Shaping an antibody Fv against a helix-turn-helix protein

A leucine on a loop of the target sits where both antibody chains meet it, with a tyrosine from each against it and a light chain hydrogen bond to its backbone. The target is a helix-turn-helix domain-containing protein from Gammaproteobacteria, and much of the surrounding site is charged.

Target sequence: MELSGFLAAMREREELSLRGLKERAADLDHAYIYRLEKGDRTSPSVDVRQKLAQALRLSEREAQVLELLAEQSVDDALYRLMLTDLRTPWEDMRDAARLSFRGERPTTEEAWMKRIQMIQDL

Starting Fv: VH: EVQLVESGGGLVQPGGSLRLSCAASGFTFRRYNMNWVRQAPGKGLEWVSWIVAFIDAIYYADSVKGRFTISRDNAKNSLSLQMNSLRDEDTAVYYCARPRGKSYYYGMEVWGQGTTVTVSS VL: DIQMTQSPSSVSASVGDRVTITCRASQGVSNYLAWYQQKPGKAPKFLIYAADKLQSGVPSRFSGSGSGTDFTLTISSLQPEDFATYYCLQGSYKLRTFGGGTKVEIK

Structure prediction before any mutation:
Amino acid sequence: MELSGFLAAMREREELSLRGLKERAADLDHAYIYRLEKGDRTSPSVDVRQKLAQALRLSEREAQVLELLAEQSVDDALYRLMLTDLRTPWEDMRDAARLSFRGERPTTEEAWMKRIQMIQDL
Amino acid sequence: EVQLVESGGGLVQPGGSLRLSCAASGFTFRRYNMNWVRQAPGKGLEWVSWIVAFIDAIYYADSVKGRFTISRDNAKNSLSLQMNSLRDEDTAVYYCARPRGKSYYYGMEVWGQGTTVTVSS
Amino acid sequence: DIQMTQSPSSVSASVGDRVTITCRASQGVSNYLAWYQQKPGKAPKFLIYAADKLQSGVPSRFSGSGSGTDFTLTISSLQPEDFATYYCLQGSYKLRTFGGGTKVEIK
């Protein structure tokens, strides 16, 4: 999952045009929002991320995912866990996403849960 | 009016297959997570499966994983459950259910009337 | 998986009684808990969401409390229409889990 895909999905969920999102987000540049959703721009500022979270009516967990996606992409299986497993603390999800691997990253939710459990045991 | 209507229940032999459908109306179907829940005769409620609307995620109860497939057709406002390798313990009333809101994870607000599946030799 | 233990399994009560039903999760579920009422031959009716929030149209004699692992549904003054089976549901995890149910019967 990329920041661009996340923003497009959340805007679609809110039934907002790019103009509608700009109007909710007070002074966000329409062309800049478009560039973020296309992947032509990355790493939005803290102020922009806060405005997007409010305008898209993100939950607390969704806002945390937005913050991480502004720094890096997230494997699709881990992304699904971040949004569907609310019993796991965000810090453990975030730390799992940031771990370096010698081999291939996990690609299944089960394999990611094992990584999260290892983090929780530390 | 928000409505869910299940269909496709019936009598089937063990090892057989059946496809359930749920017709949705009165809301923007494609934006909601959708669930199947079942209830065996004289037993409690058992969650079966859900399909998450805004992410590409589908989950099953362990009792049906590998045998049942949930799917949706957003153009037809239809939820489906393909049930293969049916067993006696799959005999139940099957409900489709919708959550309270687009991002609600707390439960199912709207339920259909149910459709009955009977698996017997 | 999160197990939901509901108690009692049944209760005999009279109109006007206070009825308390409990639900215990095997792991913390925060406030991601719902309560349902079901009458014979009918689909479940949604009563309470987020552990303590009353669904629109549900009488104020129903209330929910708790967070984490221990949850309670209370009917402050039982009415004839409240004789039913009650279920809790946890929604904190991708695999949803119902409690076993509590049947409230006429004494």

The structures here are predictions, and every binding outcome is computed from them rather than measured. Numbering runs sequentially along each chain and follows no antibody scheme.

Step 1 is heavy I55V, in CDR-H2, where the isoleucine rests against target Y79, R80 and L83. The replacement is predicted to render the binder less potent. No reliable pose emerges, so it is only an inference that the extra carbon is needed to reach this helix. The starting design remains the running best.

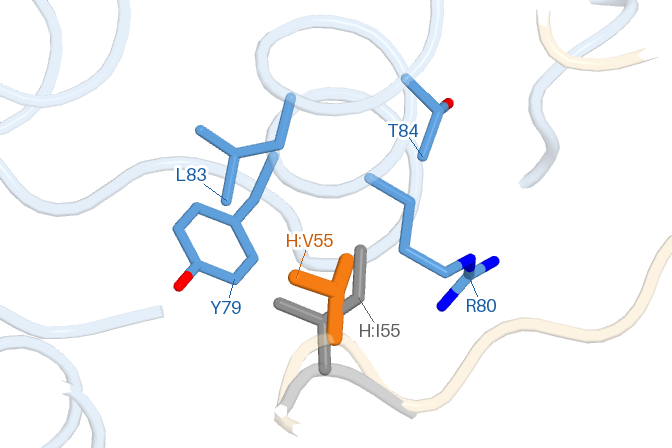
Heavy I55V beside target Y79, R80, L83 and T84, with the old side chain gray, the new one orange and target residues blue. In every panel, a dashed line is a polar contact in that particular model; the text goes by what most predictions agree on, which may be fewer bonds.

Step 2 combines heavy R31T, light V29I and light K94R. Heavy R31 lies against target R13 and E15, hydrogen bonding to the former's backbone and salt bridging to the latter. Light V29 has no steady contact, while light K94 pairs backbones with target T84 and bridges to E109. This binder should bind far more avidly than the running best, and takes its place.

Heavy T31 keeps only the packing with target R13. Light R94 keeps the backbone bond, lies along target E109 and bridges to both E109 and E110. Its broad guanidinium group plausibly suits adjacent carboxylates, though no replacement can take sole credit.

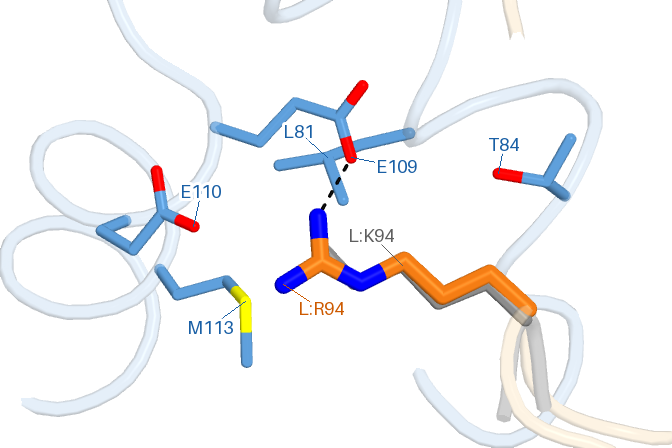
Light K94R with target L81, T84, E109, E110 and M113.

Step 3 makes heavy V52P and Y104F with light S30G and D52S. Only heavy Y104 has a steady partner, target L83. What the set produces is tighter predicted binding, so all four carry forward. Heavy F104 still meets target L83, the others still lack steady contacts, and heavy I55 loses target Y79. The contacts don't explain the gain, although proline and glycine might favor useful loop shapes.

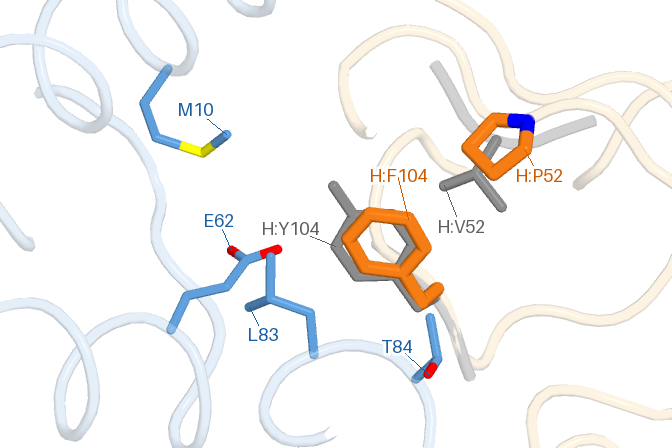
Heavy Y104F and V52P with target M10, E62, L83 and T84.

Step 4 tries heavy Y59L with light Y32V, Y93Q and R94K. Heavy Y59 touches target T84 and hydrogen bonds to E109. Light Y32 covers target L86, light Y93 meets target D85, R87 and M113, and light R94 holds the glutamate pair. The computed verdict is strongly unfavorable, and the set is dropped. The model cannot place this Fv with confidence. Since the starting design docks with lysine at light 94, I suspect the loss of three aromatic rings contributes.

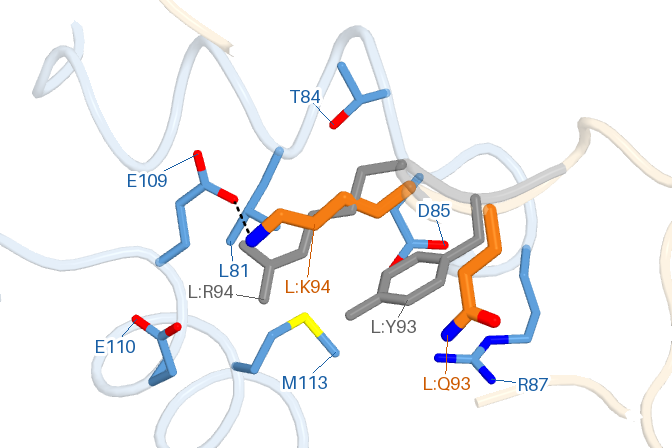
Light R94K and Y93Q near target T84, D85, R87, E109, E110 and M113.

Step 5 brings heavy F54D, A57H and Y59H with light Q27D. Heavy F54 lies across target A9, E12 and R13, heavy A57 grazes target R80 and E109, and heavy Y59 sits on target T84 and E109. Light Q27 hydrogen bonds to target R87. If these replacements were made, binding would be expected to suffer badly, so none is kept. There is no trustworthy pose to inspect, but trading a ring for a carboxylate beside target E12 is one plausible cost.

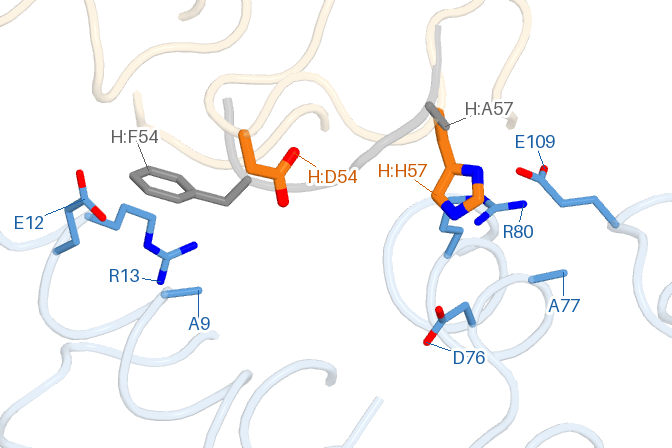
Heavy F54D and A57H laid onto the earlier design's pose, near target A9, E12, R13, R80 and E109.

Step 6 is heavy T31I and A57D with light S92K. Heavy T31 touches target R13, heavy A57 skims target R80 and E109, and light S92 bonds backbone to backbone with target L86 and R87. Together they render the binder far less potent in the prediction, and the running best stands. The docking is uncertain, leaving repulsion between heavy D57 and target E109, or light K92 and target R87, as guesses.

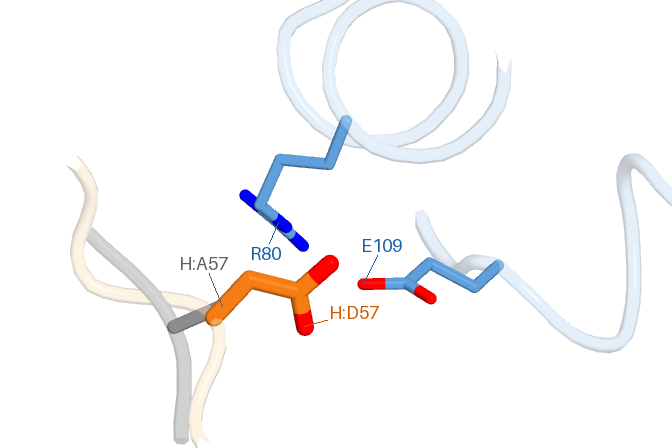
Heavy A57D laid onto the earlier design's pose, with target R80 and E109.

Step 7 is light G91D, at a CDR-L3 position with no steady target contact. The binder is expected to bind more avidly than the running best, and the replacement carries forward. The aspartate finds no steady partner on the target either. However, heavy S103 now hydrogen bonds to target E62, and heavy Y105 settles against target T84 and bonds to its backbone. The effect looks indirect, perhaps through the positioning of CDR-H3, and those new contacts need not be its cause.

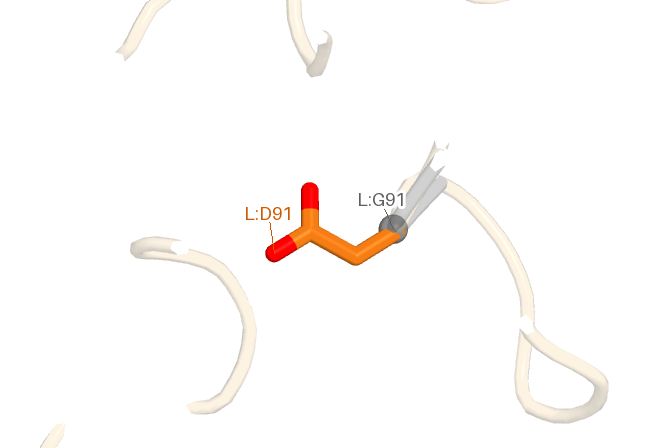
Light G91D, with no target residue close enough to draw.

Step 8 combines heavy F104L with light G28L, S92L and R94Y. Heavy F104 rests on target L83, light G28 brushes target R87, light S92 bonds to the backbone of target L86, and light R94 bridges target E109 and E110. What this produces is weaker modelled binding, so it is set aside.

Heavy L104 retains target L83, light L28 has no steady contact, and light L92 adds packing against target L86 and R87. Light Y94 keeps its backbone bond and meets target T84 and D85, but the salt bridges vanish. Hydrogen bonds elsewhere shift, with gains at target L83 and T84 and losses at E62 and R87. The added packing may fail to repay the lost charge pairing.

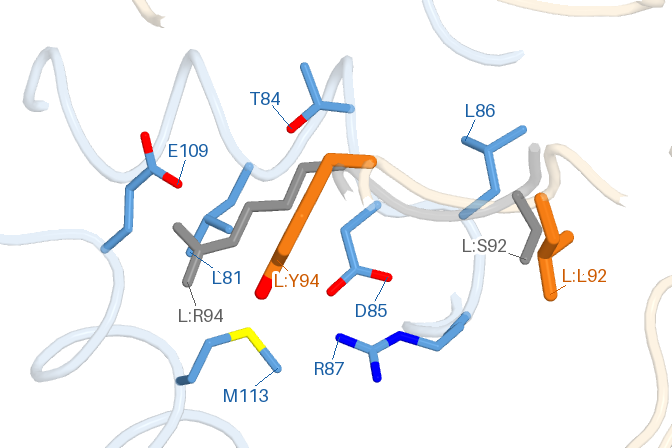
Light R94Y and S92L near target T84, D85, L86, R87 and E109.

Step 9 makes heavy F54I and D56Y with light Q27W and S92M. Heavy F54 spans target A9, E12 and R13, and heavy D56 just reaches target R80. Light Q27 and S92 hydrogen bond to target R87 and L86, respectively. The predicted verdict is strongly unfavorable, and the running best is unchanged. Without a dependable pose the cause stays open, though this step shares the removal of heavy F54 with step 5.

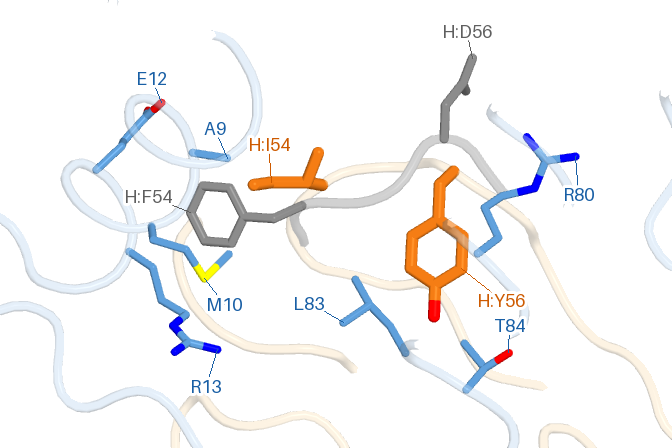
Heavy F54I and D56Y laid onto the earlier design's pose, near target A9, E12, R13, R80 and L83.

Step 10 is light Q27E, changing the CDR-L1 glutamine that hydrogen bonds to target R87. If it were made, predicted binding would be about the same, so glutamine stays. The glutamate lies against target R87 and forms a salt bridge, and light S92 gains a backbone bond to that arginine. The cost of desolvating the charges may cancel their attraction.

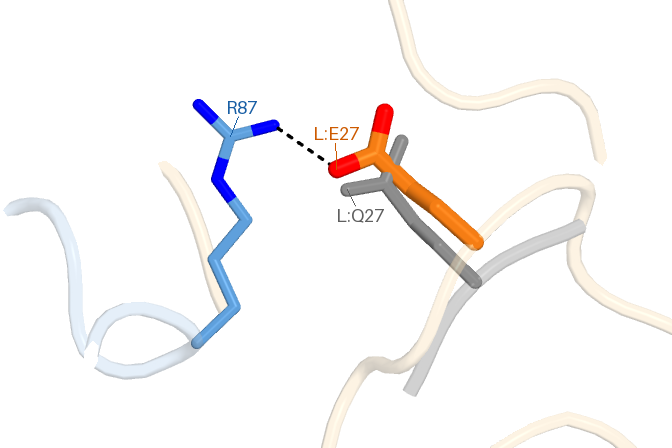
Light Q27E with target R87.

Step 11 is light Y32W, enlarging the CDR-L1 ring against target L86. This renders the binder neither more nor less potent in the model, and tyrosine is retained. Tryptophan covers the same leucine, while heavy Y105 gains packing and a backbone-directed hydrogen bond at target L83. Either ring probably offers the leucine enough surface.

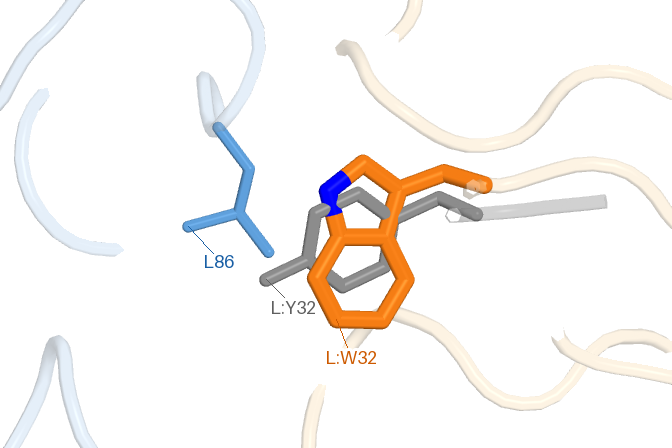
Light Y32W with target L86.

Step 12 is heavy Y105I, in CDR-H3, where the tyrosine touches target T84 and L86 and bonds to the T84 backbone. By prediction, this binder should bind about as avidly as the running best, which stays. Isoleucine keeps only target L86, and the bond from heavy S103 to target E62 disappears. The contacts gained in step 7 therefore seem dispensable, and nonpolar cover for the leucine may be this position's main job.

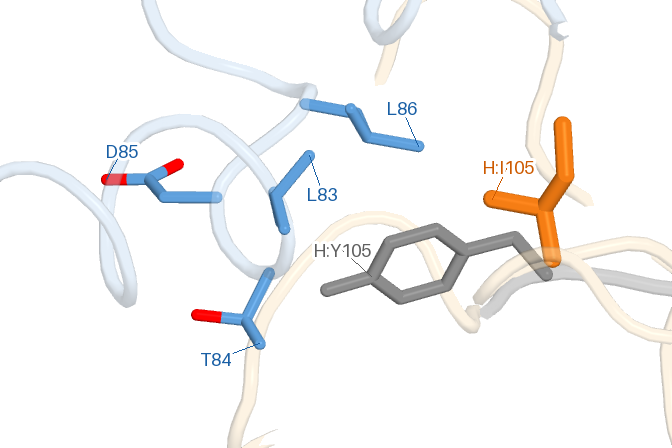
Heavy Y105I with target L83, T84, D85 and L86.

Step 13 joins heavy T31K and Y105N with light Q55D. Heavy T31 rests on target R13, heavy Y105 on target T84 and L86, and light Q55 has no steady contact. What they produce is much weaker computed binding, and they are discarded. Heavy K31 moves to target E15, heavy N105 keeps only target L86, and light D55 gains nothing. Heavy T28 also loses its hold on target E15, and heavy F54 loses target A9. Either a disturbed CDR-H1 or a polar amide against the leucine could contribute.

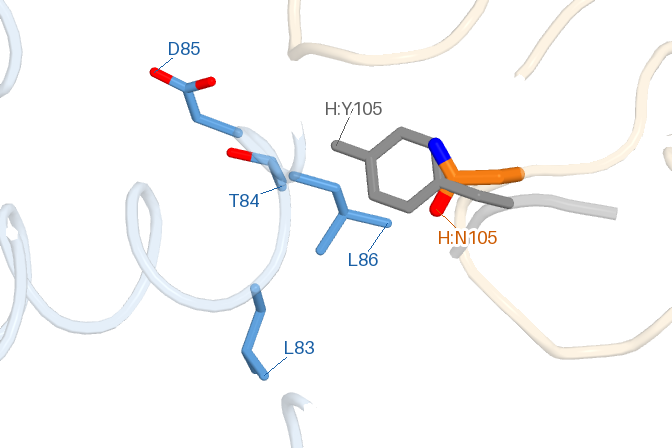
Heavy Y105N with target L83, T84, D85 and L86.

Step 14 makes heavy T31K, P52L, P99G and K102P. Heavy T31 touches target R13, and neither proline has a steady contact. Heavy K102 lies against target R13, bonds to its backbone and bridges to E15. The modelled verdict is strongly unfavorable, so the running best holds.

Heavy K31 now bridges to target E15, while heavy P102 contacts only target R13. Heavy L52 grazes target T84, and heavy G99 has no steady partner. Heavy Y105 picks up target E62 and light S92 bonds to target R87, but heavy T28 and F54 suffer the same losses as in step 13. That repetition suggests the lysine displaces heavy T28, although changing prolines at three positions could also reshape the loops.

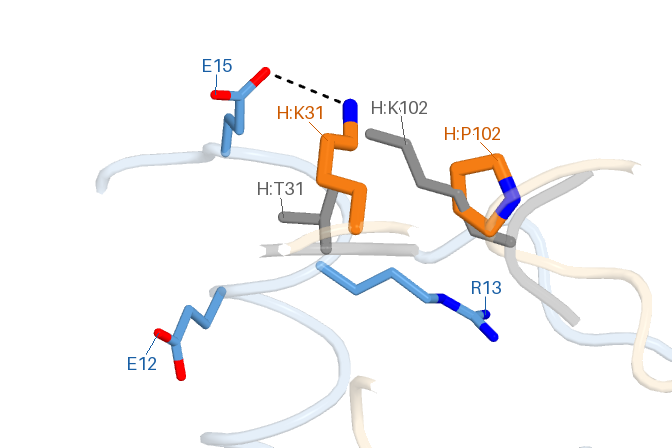
Heavy T31K and K102P with target E12, R13 and E15.

The best design overall comes from step 7, carrying heavy R31T, V52P and Y104F with light V29I, S30G, D52S, G91D and K94R. It is predicted to bind far better than the start, with a confidently modelled interface.

Final Fv: VH: EVQLVESGGGLVQPGGSLRLSCAASGFTFRTYNMNWVRQAPGKGLEWVSWIPAFIDAIYYADSVKGRFTISRDNAKNSLSLQMNSLRDEDTAVYYCARPRGKSFYYGMEVWGQGTTVTVSS VL: DIQMTQSPSSVSASVGDRVTITCRASQGIGNYLAWYQQKPGKAPKFLIYAASKLQSGVPSRFSGSGSGTDFTLTISSLQPEDFATYYCLQDSYRLRTFGGGTKVEIK

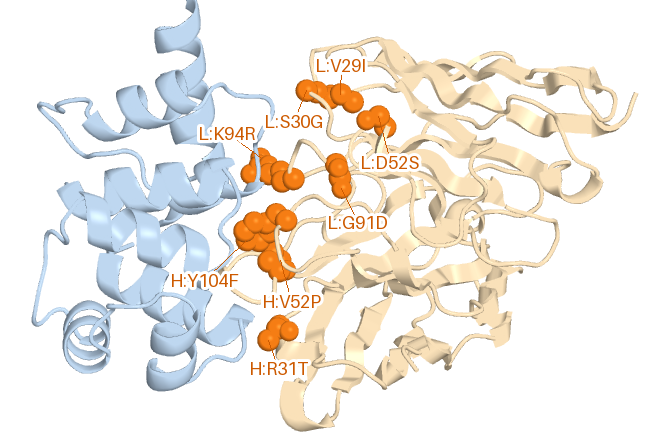
The whole final complex, with the target pale blue, the binder pale orange and side chains that differ from the start as orange spheres.

For this target, the predictions favor nonpolar cover with well-placed charge. That means heavy F54 across target A9, E12 and R13, heavy I55 and F104 on target L83, heavy Y59 on target T84 and E109, and light Y93 along target D85, R87 and M113. Target L86 accepts tyrosine or tryptophan at light 32, and tyrosine or isoleucine at heavy 105. Light 92 and 94 supply backbone bonds, with arginine favored at 94 facing target E109 and E110. Threonine is favored at heavy 31, and aspartate at light 91 appears to help indirectly.

The predictions disfavor shortening heavy I55 to valine and show no gain from a salt bridge at light 27. More tentatively, because these replacements come in groups, they argue against stripping out the interface rings, putting lysine at heavy 31 or giving up the positive charge at light 94.